The target was a bacterial sulfurtransferase of the TusA family.

Target sequence: MESVEIKARGIDNGKFPIVLTKRIVEILREPEMSIEVKAGQITEDVCLLLDSIGYVVTAKKPMDGWMMLKAVKAKRQ

Starting nanobody sequence: DVQLVESGGGLVQAGGSLGLSCAASGTIDIVIMAGWYRQAPGKQREMVATSLIGEPPYYADSAKGRFTISRDNAKNTVYLQMNSLKPEDTAVYYCNYFILTPKKSVDEYWGQGTQVTVSS

A model of the two together, with the target as the first chain:
């Protein structure tokens, strides 16, 4: 299954990972995605965004200072 | 693959102006975010200006009111107009892109840097 990979773990500005993720979903509408973001509040804000646009976070894998998130589009959206 | 080519750097007197450009070429689906960073010797690289698709431009406090970022999406080129230049603006300026590629990945790319020197 094809997915989009968003490599945003190096972005320090707290709003850029959220807006970047939203724009990519609007462009691609892929059924799966993986997202690399800094650990902390940014991770939670990205998870809230994903829920608001119809994706379910299926994995949160902690790394050294950043998180790997996996999300899938909710059925019958 | 993607290559970035910066141009427009050089030597300028304090109070002067300089325009930078950065053209991206190669396999590009969409430029999602593009911006300019700078690094003076012995200092950390700092953001100067950033353009994110669908958003107003973002500027560092040191650049507000003097620098203007703009994009030509048809040419995959980002520009930085620098006015009222000061000696403390002396640095190597780097363009930075986040590009959606056909393999469904949003990857980060950096230019090689262009020297800007502002003499007093």
């Amino acid at each position: 299954m094809e997915s989009v990979e968003i490599k945003a773990r190096g972005i320090d500005n707290g709003k850029f990972p959220i807006v970047l993720t939203k724009r990519i979903v609007e462009i691609l509408r892929e059924p799966e995605m993986s997202i690399e973001v800094k650990a902390g509040q940014i991770t939670e804000d990205v998870c809230l965004l994903l829920d608001s646009i119809g994706y379910v976070v299926t994995a949160k894998k902690p790394m050294d200072g950043w998180m790997m998130l996996k999300a899938v589009k909710a059925k019958r959206q | 693959d993607v290559q970035l080519v910066e141009s427009g750097g050089g030597l300028v007197q304090a109070g002067g102006s300089l325009g930078l450009s950065c053209a991206a070429s190669g396999t590009i689906d969409i430029v999602i975010m593009a911006g300019w960073y700078r690094q003076a010797p012995g200092k950390q690289r700092e953001m100067v200006a950033t353009s994110l698709i669908g958003e107003p431009p973002y500027y560092a406090d040191s650049a507000k009111g003097r620098f203007t970022i703009s994009r030509d999406n048809a040419k995959n080129t980002v520009y930085l107009q620098m006015n009222s230049l000061k000696p403390e603006d002396t640095a190597v300026y780097y363009c930075n892109y986040f590009i959606l590629t056909p393999k469904k990945s949003v990857d980060e790319y950096w230019g090689q840097g262009t020297q800007v020197t502002v003499s007093s």

Every structure and every effect on binding described here was computed, and none was measured.

## Step 1: I32R+L100F

The binder's I32, in CDR1, grazed target L20, I24 and I27, while L100, in CDR3, rested on target L28. The predicted verdict on I32R+L100F was a loss, so the starting design stayed. The variant could not be placed reliably. A charge or a bulkier ring may have suited this hydrophobic patch poorly.

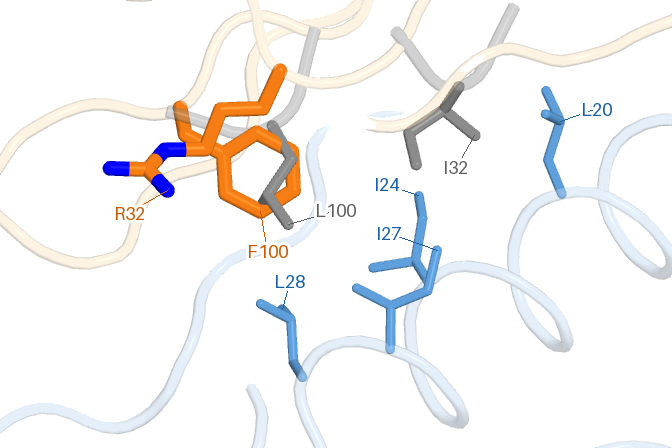
I32R+L100F, with old side chains in gray, new ones in orange, and target L20, I24, I27 and L28 in blue. These views use one predicted model apiece and draw its polar contacts as dashes; some don't hold up in repeat predictions, and the text doesn't count them.

## Step 2: V106K

V106, in CDR3, formed a backbone hydrogen bond with target E5 and leaned on target I24. The computed effect of V106K on binding was negative, and it was dropped. No dependable pose emerged, perhaps because a long, charged lysine fitted badly against the target's nonpolar I24.

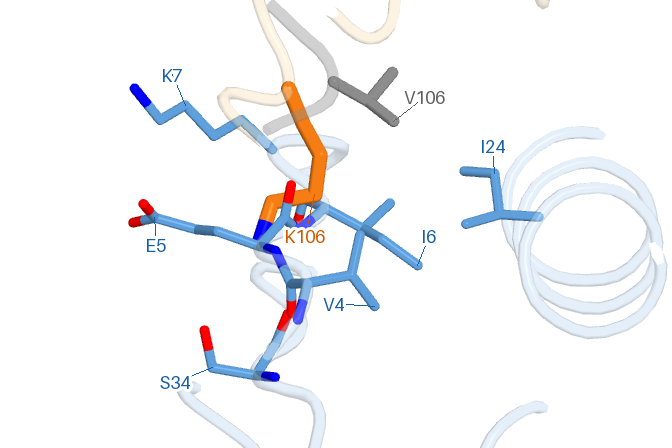
V106K, laid onto the earlier design's pose, near target E5, I6, K7 and I24.

## Step 3: E55V+Y58W+F98I

In CDR2, E55 formed a salt bridge with target R23 and Y58 had no steady partner; in CDR3, F98 touched target I11. Versus the best design so far, E55V+Y58W+F98I was predicted to bind about equally well and was not kept.

The salt bridge disappeared, as did the backbone bond between binder K104 and target E5. However, W58 reached target N13 and F16, and I98 touched target I11 and L20, so gains and losses may have cancelled.

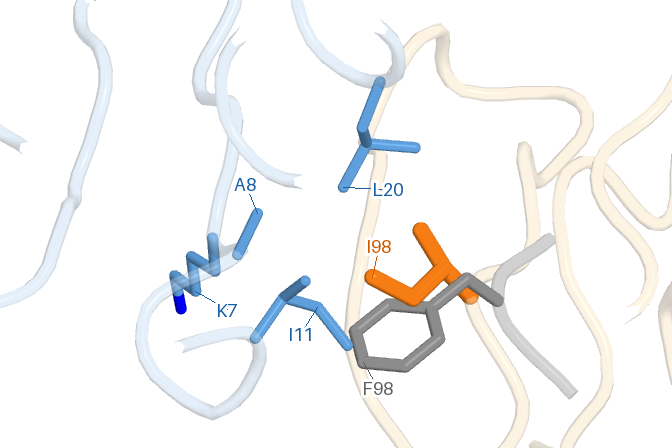
F98I beside target K7, A8, I11 and L20.

## Step 4: L52I

L52, in CDR2, lay against V19 on a target helix. Variant L52I behaved in the model as a greatly improved binder and became the best design so far. I52 touched target F16 as well as V19, and binder M33 gained contact with target I11. Isoleucine branches nearer the backbone than leucine, which probably matched the helix surface better.

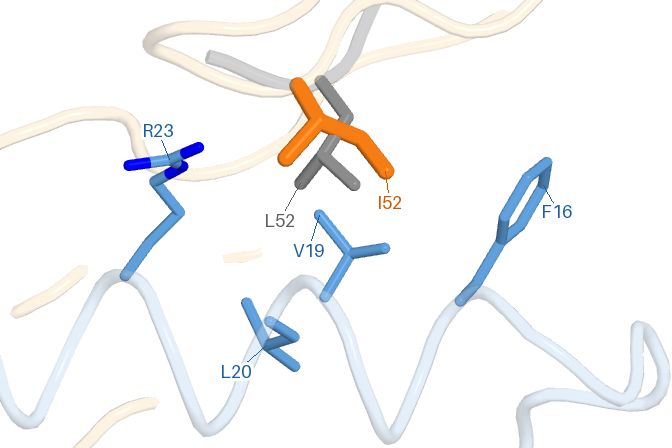
L52I beside target F16, V19, L20 and R23.

## Step 5: E55D+K104R+V106A

Binder E55 touched target V19 and paired with R23. In CDR3, K104 formed salt bridges with target E2 and E30, and V106 packed against target I6 and I24. With E55D+K104R+V106A, the complex was expected to be more stable, and all three replacements were carried forward.

D55 and R104 kept the bridges to target R23 and E30, respectively. A106 gave up the packing but retained backbone bonds to target E5 and K7, suggesting that strand pairing mattered more there than bulk. No single replacement could be credited.

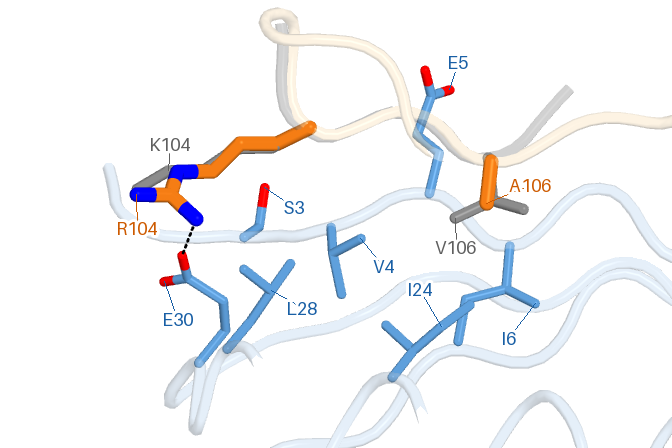
K104R+V106A near target E5, I6, I24 and E30.

## Step 6: I52V+I53D

In CDR2, I52 touched target F16, V19 and L20, while I53 packed against target R23 and bonded to it through the backbone. I52V+I53D was computed to be a loss and was discarded.

V52 reached only target V19. D53 gained a salt bridge to target R23, but binder G54 and D55 lost their bonds to it. Reduced packing or competition for the arginine could have been responsible.

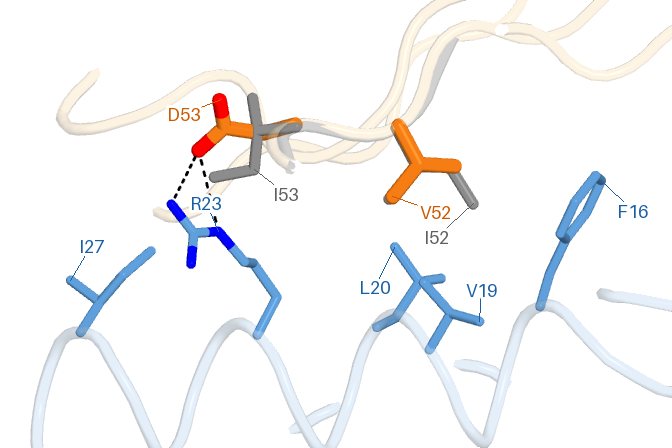
I52V+I53D beside target F16, V19, L20 and R23.

## Step 7: I52L+E108Y

Binder I52 covered target F16, V19 and L20, and E108, in CDR3, touched target I11. The predicted effect of I52L+E108Y was strongly negative, so neither was kept.

L52 had the same partners, Y108 shifted to target G10, and binder G54 lost its backbone bond to target R23. Step 4 made the return to leucine a likely cause, although the tyrosine may have contributed.

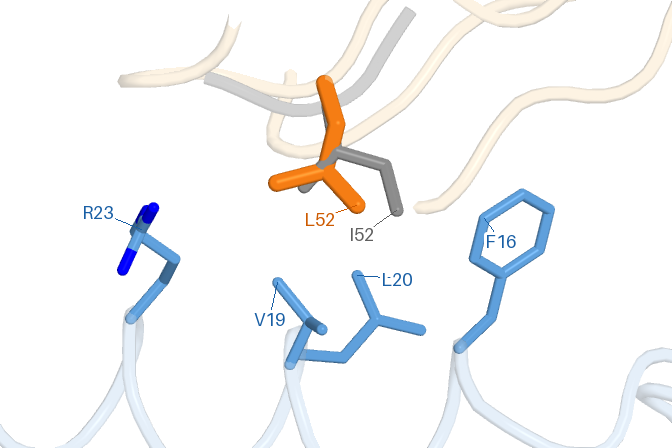
I52L against target F16, V19, L20 and R23.

## Step 8: M33Y

M33, in CDR1, sat against target F16 and L20. Versus the best design so far, M33Y was modelled as a much weaker binder and was rejected. Y33 kept both partners, but binder I52 lost target L20, and binder Y58 lost target K15 and F16. The rigid ring probably displaced neighbors that flexible methionine had accommodated.

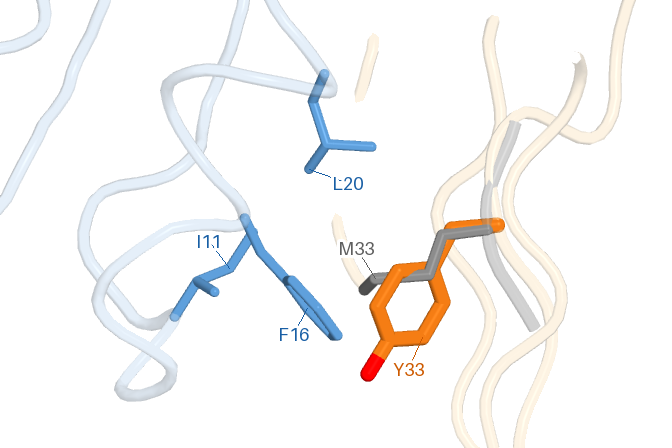
M33Y beside target I11, F16 and L20.

## Step 9: I32F+D107E

Binder I32 touched target L20 and I24, and D107, in CDR3, touched target K7. Variant I32F+D107E behaved in the prediction much like the best design so far, which stayed. F32 met target I24 and I27, while E107 remained on target K7. Both replacements preserved their chemical character and apparently just redistributed the packing.

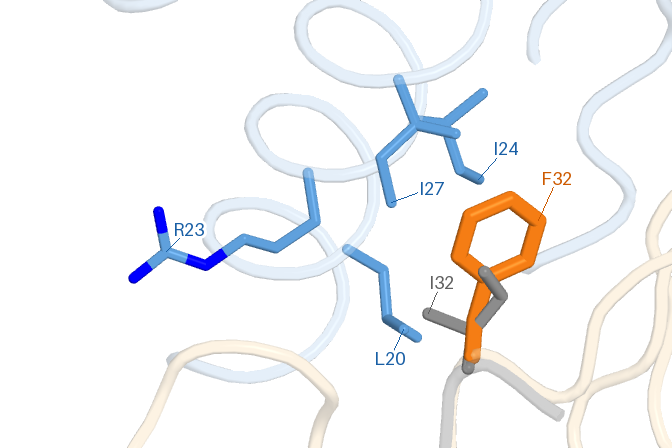
I32F near target L20, R23, I24 and I27.

## Step 10: I30R+S105K+A106V

I30, in CDR1, rested on target I27. In CDR3, S105 brushed target E5 and K7, and A106 bonded to their backbone. With I30R+S105K+A106V, the complex was predicted to be far less stable, and the variant was dropped.

K105 gained a salt bridge to target E5 and V106 regained target I6 and I24. Yet R30 hardly reached target I27, and binder F98 lost target I6 and K7. That lost packing may have outweighed the additions.

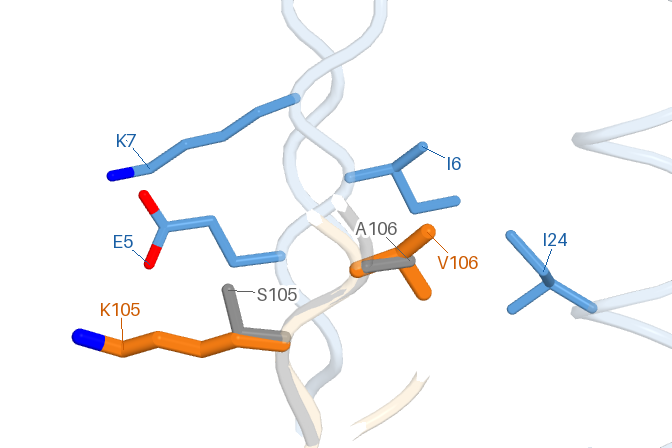
S105K+A106V beside target E5, I6, K7 and I24.

## Step 11: E108L

Binder E108 lay against I11 in a target loop. The computed verdict on E108L was neutral, and glutamate stayed. L108 touched target G10 and I11, suggesting that this position neither required a negative charge nor rewarded extra hydrophobicity.

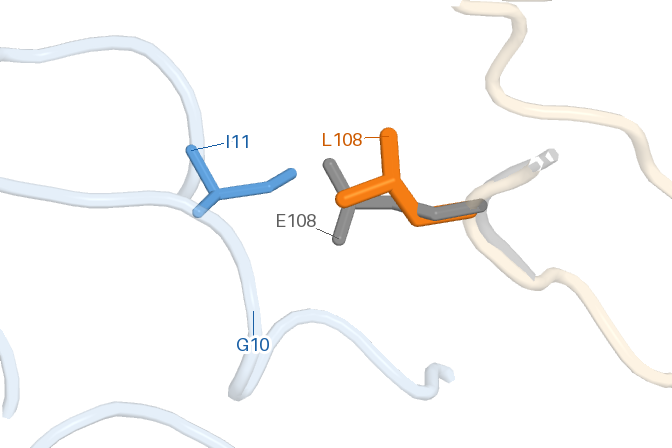
E108L beside target G10 and I11.

## Step 12: S105T

Binder S105 made only glancing contact with target E5 and K7. The modelled effect of S105T was neutral, and it was not adopted. The slightly larger threonine settled on target K7, but binder Y58 and R104 lost packing against target K15 and E30, respectively, possibly offsetting that contact.

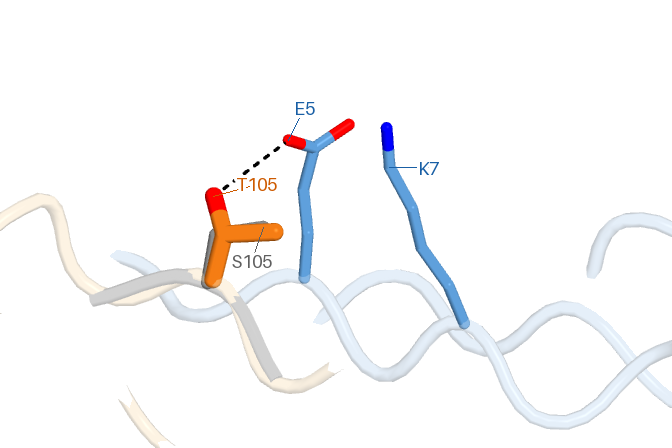
S105T beside target E5 and K7.

## Step 13: D107E+E108Q

Binder D107 touched target K7, and binder E108 touched target I11. Versus the best design so far, D107E+E108Q was predicted to be an equally good binder and was set aside. E107 formed a salt bridge with target K7, and Q108 hydrogen-bonded to the backbone of target G10. These polar bonds may only have repaid the cost of shedding water.

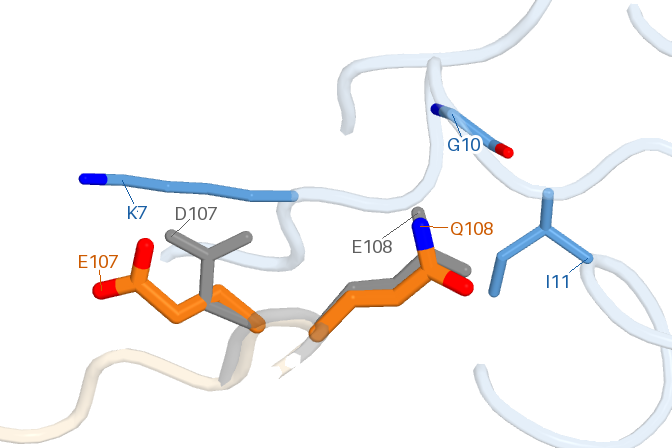
D107E+E108Q near target K7, G10 and I11.

## Step 14: Y58I+F98S+R104L

Binder Y58 touched target K15 and F16, F98 nestled among target I6, K7, A8, I11 and L20, and R104 bonded to target E5 and E30. Variant Y58I+F98S+R104L behaved in the model as a severely compromised binder and was discarded. Its position on the target was uncertain. Removing two aromatic rings and a charge pair probably stripped away too much, though their shares could not be separated.

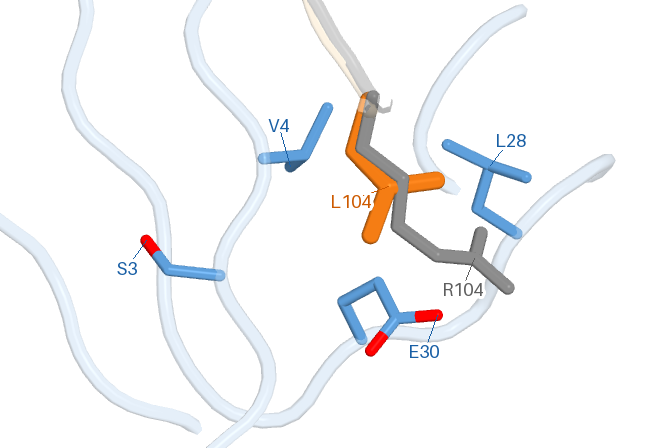
R104L near target S3, V4, L28 and E30.

## Step 15: I32L+D107G

Binder I32 packed against target L20 and I24, and D107 against target K7. Once the binder acquired I32L+D107G, the complex was expected to be more stable, making this the best design so far.

L32 kept only target I24, G107 scarcely met target K7, and binder S105 gained a hydrogen bond to target E5. Glycine may have let CDR3 settle, but the contacts did not clearly explain the gain.

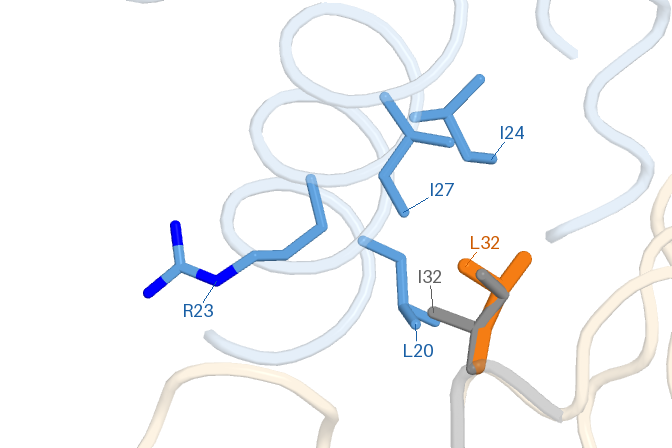
I32L near target L20, R23, I24 and I27.

## Step 16: L32W+E108L

Binder L32 touched target I24, and binder E108 touched target I11. L32W+E108L came out as a predicted loss and was not kept. W32 spread over target R23, I24, I27 and L28, while binder I30 lost target I27. Since E108L alone had been neutral earlier, crowding by tryptophan was the likelier cause.

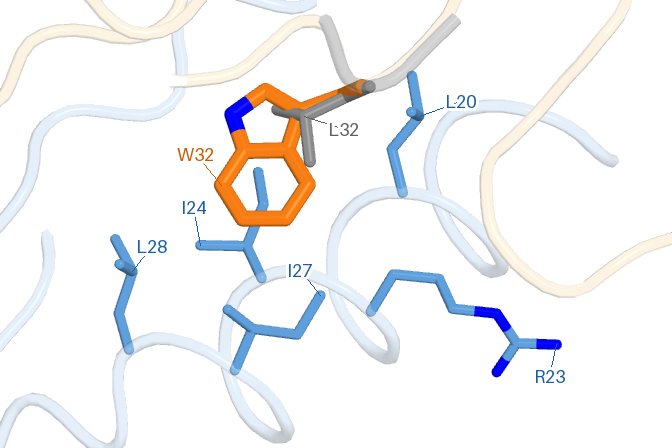
L32W beside target R23, I24, I27 and L28.

## Step 17: I52Y+D55E+F98V

Binder I52 touched target F16 and V19, D55 paired with target R23, and F98 lay among target I6, K7, A8, I11 and L20. The computed effect of I52Y+D55E+F98V was strongly negative, and it was rejected. No trustworthy pose was found. Excess bulk at 52 or a cavity at 98 seemed more plausible than harm from glutamate, which had bridged to target R23 before.

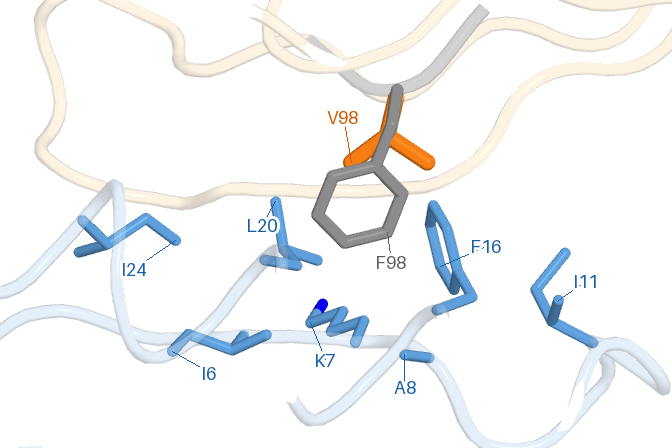
F98V among target I6, K7, A8, I11 and L20.

## Step 18: F98I

Binder F98 spanned the target's strand at I6 and K7, loop at A8 and I11, and helix at L20. Versus the best design so far, F98I was predicted to bind far more weakly, so phenylalanine stayed.

I98 retained only target I11 and L20, apparently too short to reach the strand. In step 3, the accompanying replacements may have masked this cost, or F98, then less engaged, had less to lose.

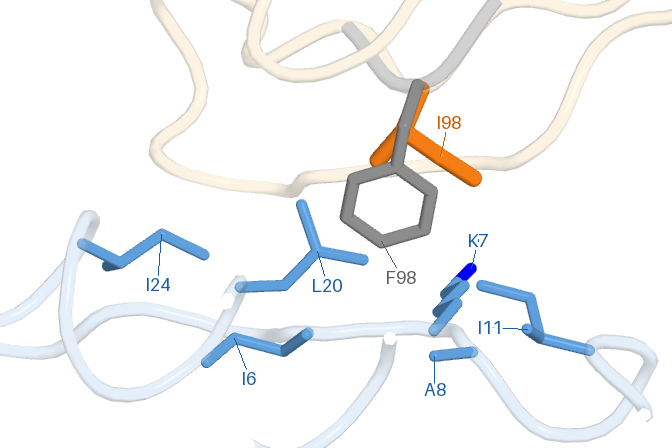
F98I among target I6, K7, A8, I11 and L20.

## Step 19: L100R

Binder L100 rested on target L28. With L100R, the complex was expected to be much less stable, and leucine was retained. The variant had no reliable placement. Arginine probably spoiled a hydrophobic contact, despite the target's acidic E30 nearby.

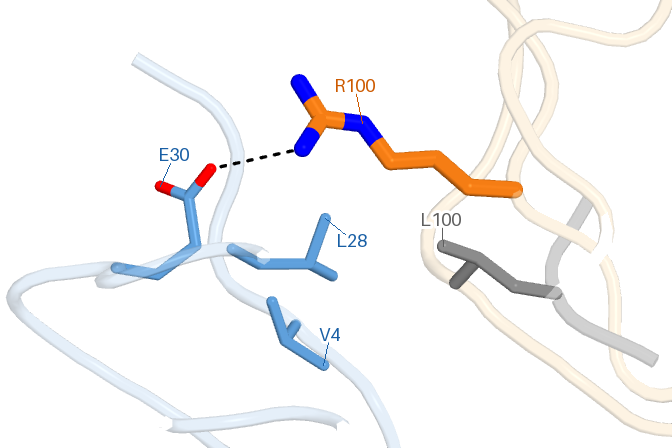
L100R near target V4, L28 and E30.

## What this target wants from a binder

The best design overall came from step 15 and carried I32L+L52I+E55D+K104R+V106A+D107G. It was predicted to bind far better than the starting nanobody.

Final sequence: DVQLVESGGGLVQAGGSLGLSCAASGTIDIVLMAGWYRQAPGKQREMVATSIIGDPPYYADSAKGRFTISRDNAKNTVYLQMNSLKPEDTAVYYCNYFILTPKRSAGEYWGQGTQVTVSS

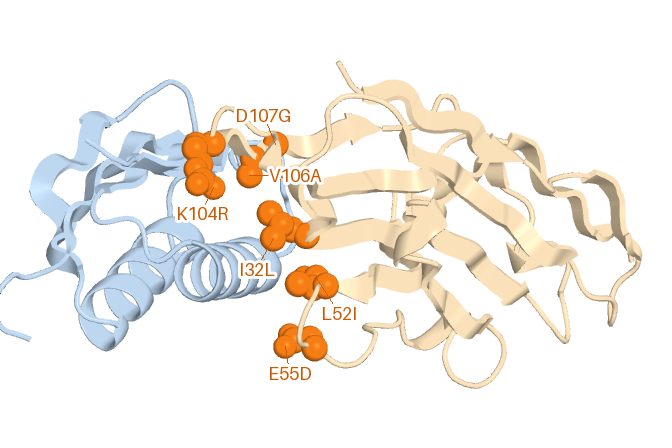
The final complex, with the target pale blue, the binder pale orange and side chains that differ from the start as orange spheres.

The predictions favored closely fitted hydrophobic side chains on the binder: isoleucine at 52 and methionine at 33 around target F16, phenylalanine at 98 between the target's strand and helix, and leucine at 100 against target L28. Medium aliphatic residues at binder positions 30 and 32 suited target I27 and I24.

Around this core, the favored design held target R23 with D55 and the CDR2 backbone, and target E30 with a positive residue at 104. The binder's backbone at 104 and 106 paired with the target strand at E5 and K7.

The predictions argued against large rings at binder position 33, smaller side chains at 98, positive charges at 100 or 106, and probably tryptophan at 32. Extra contacts from 105, 107 and 108 brought no clear benefit by themselves, so the better prospect was to refine the shape of the core without crowding it.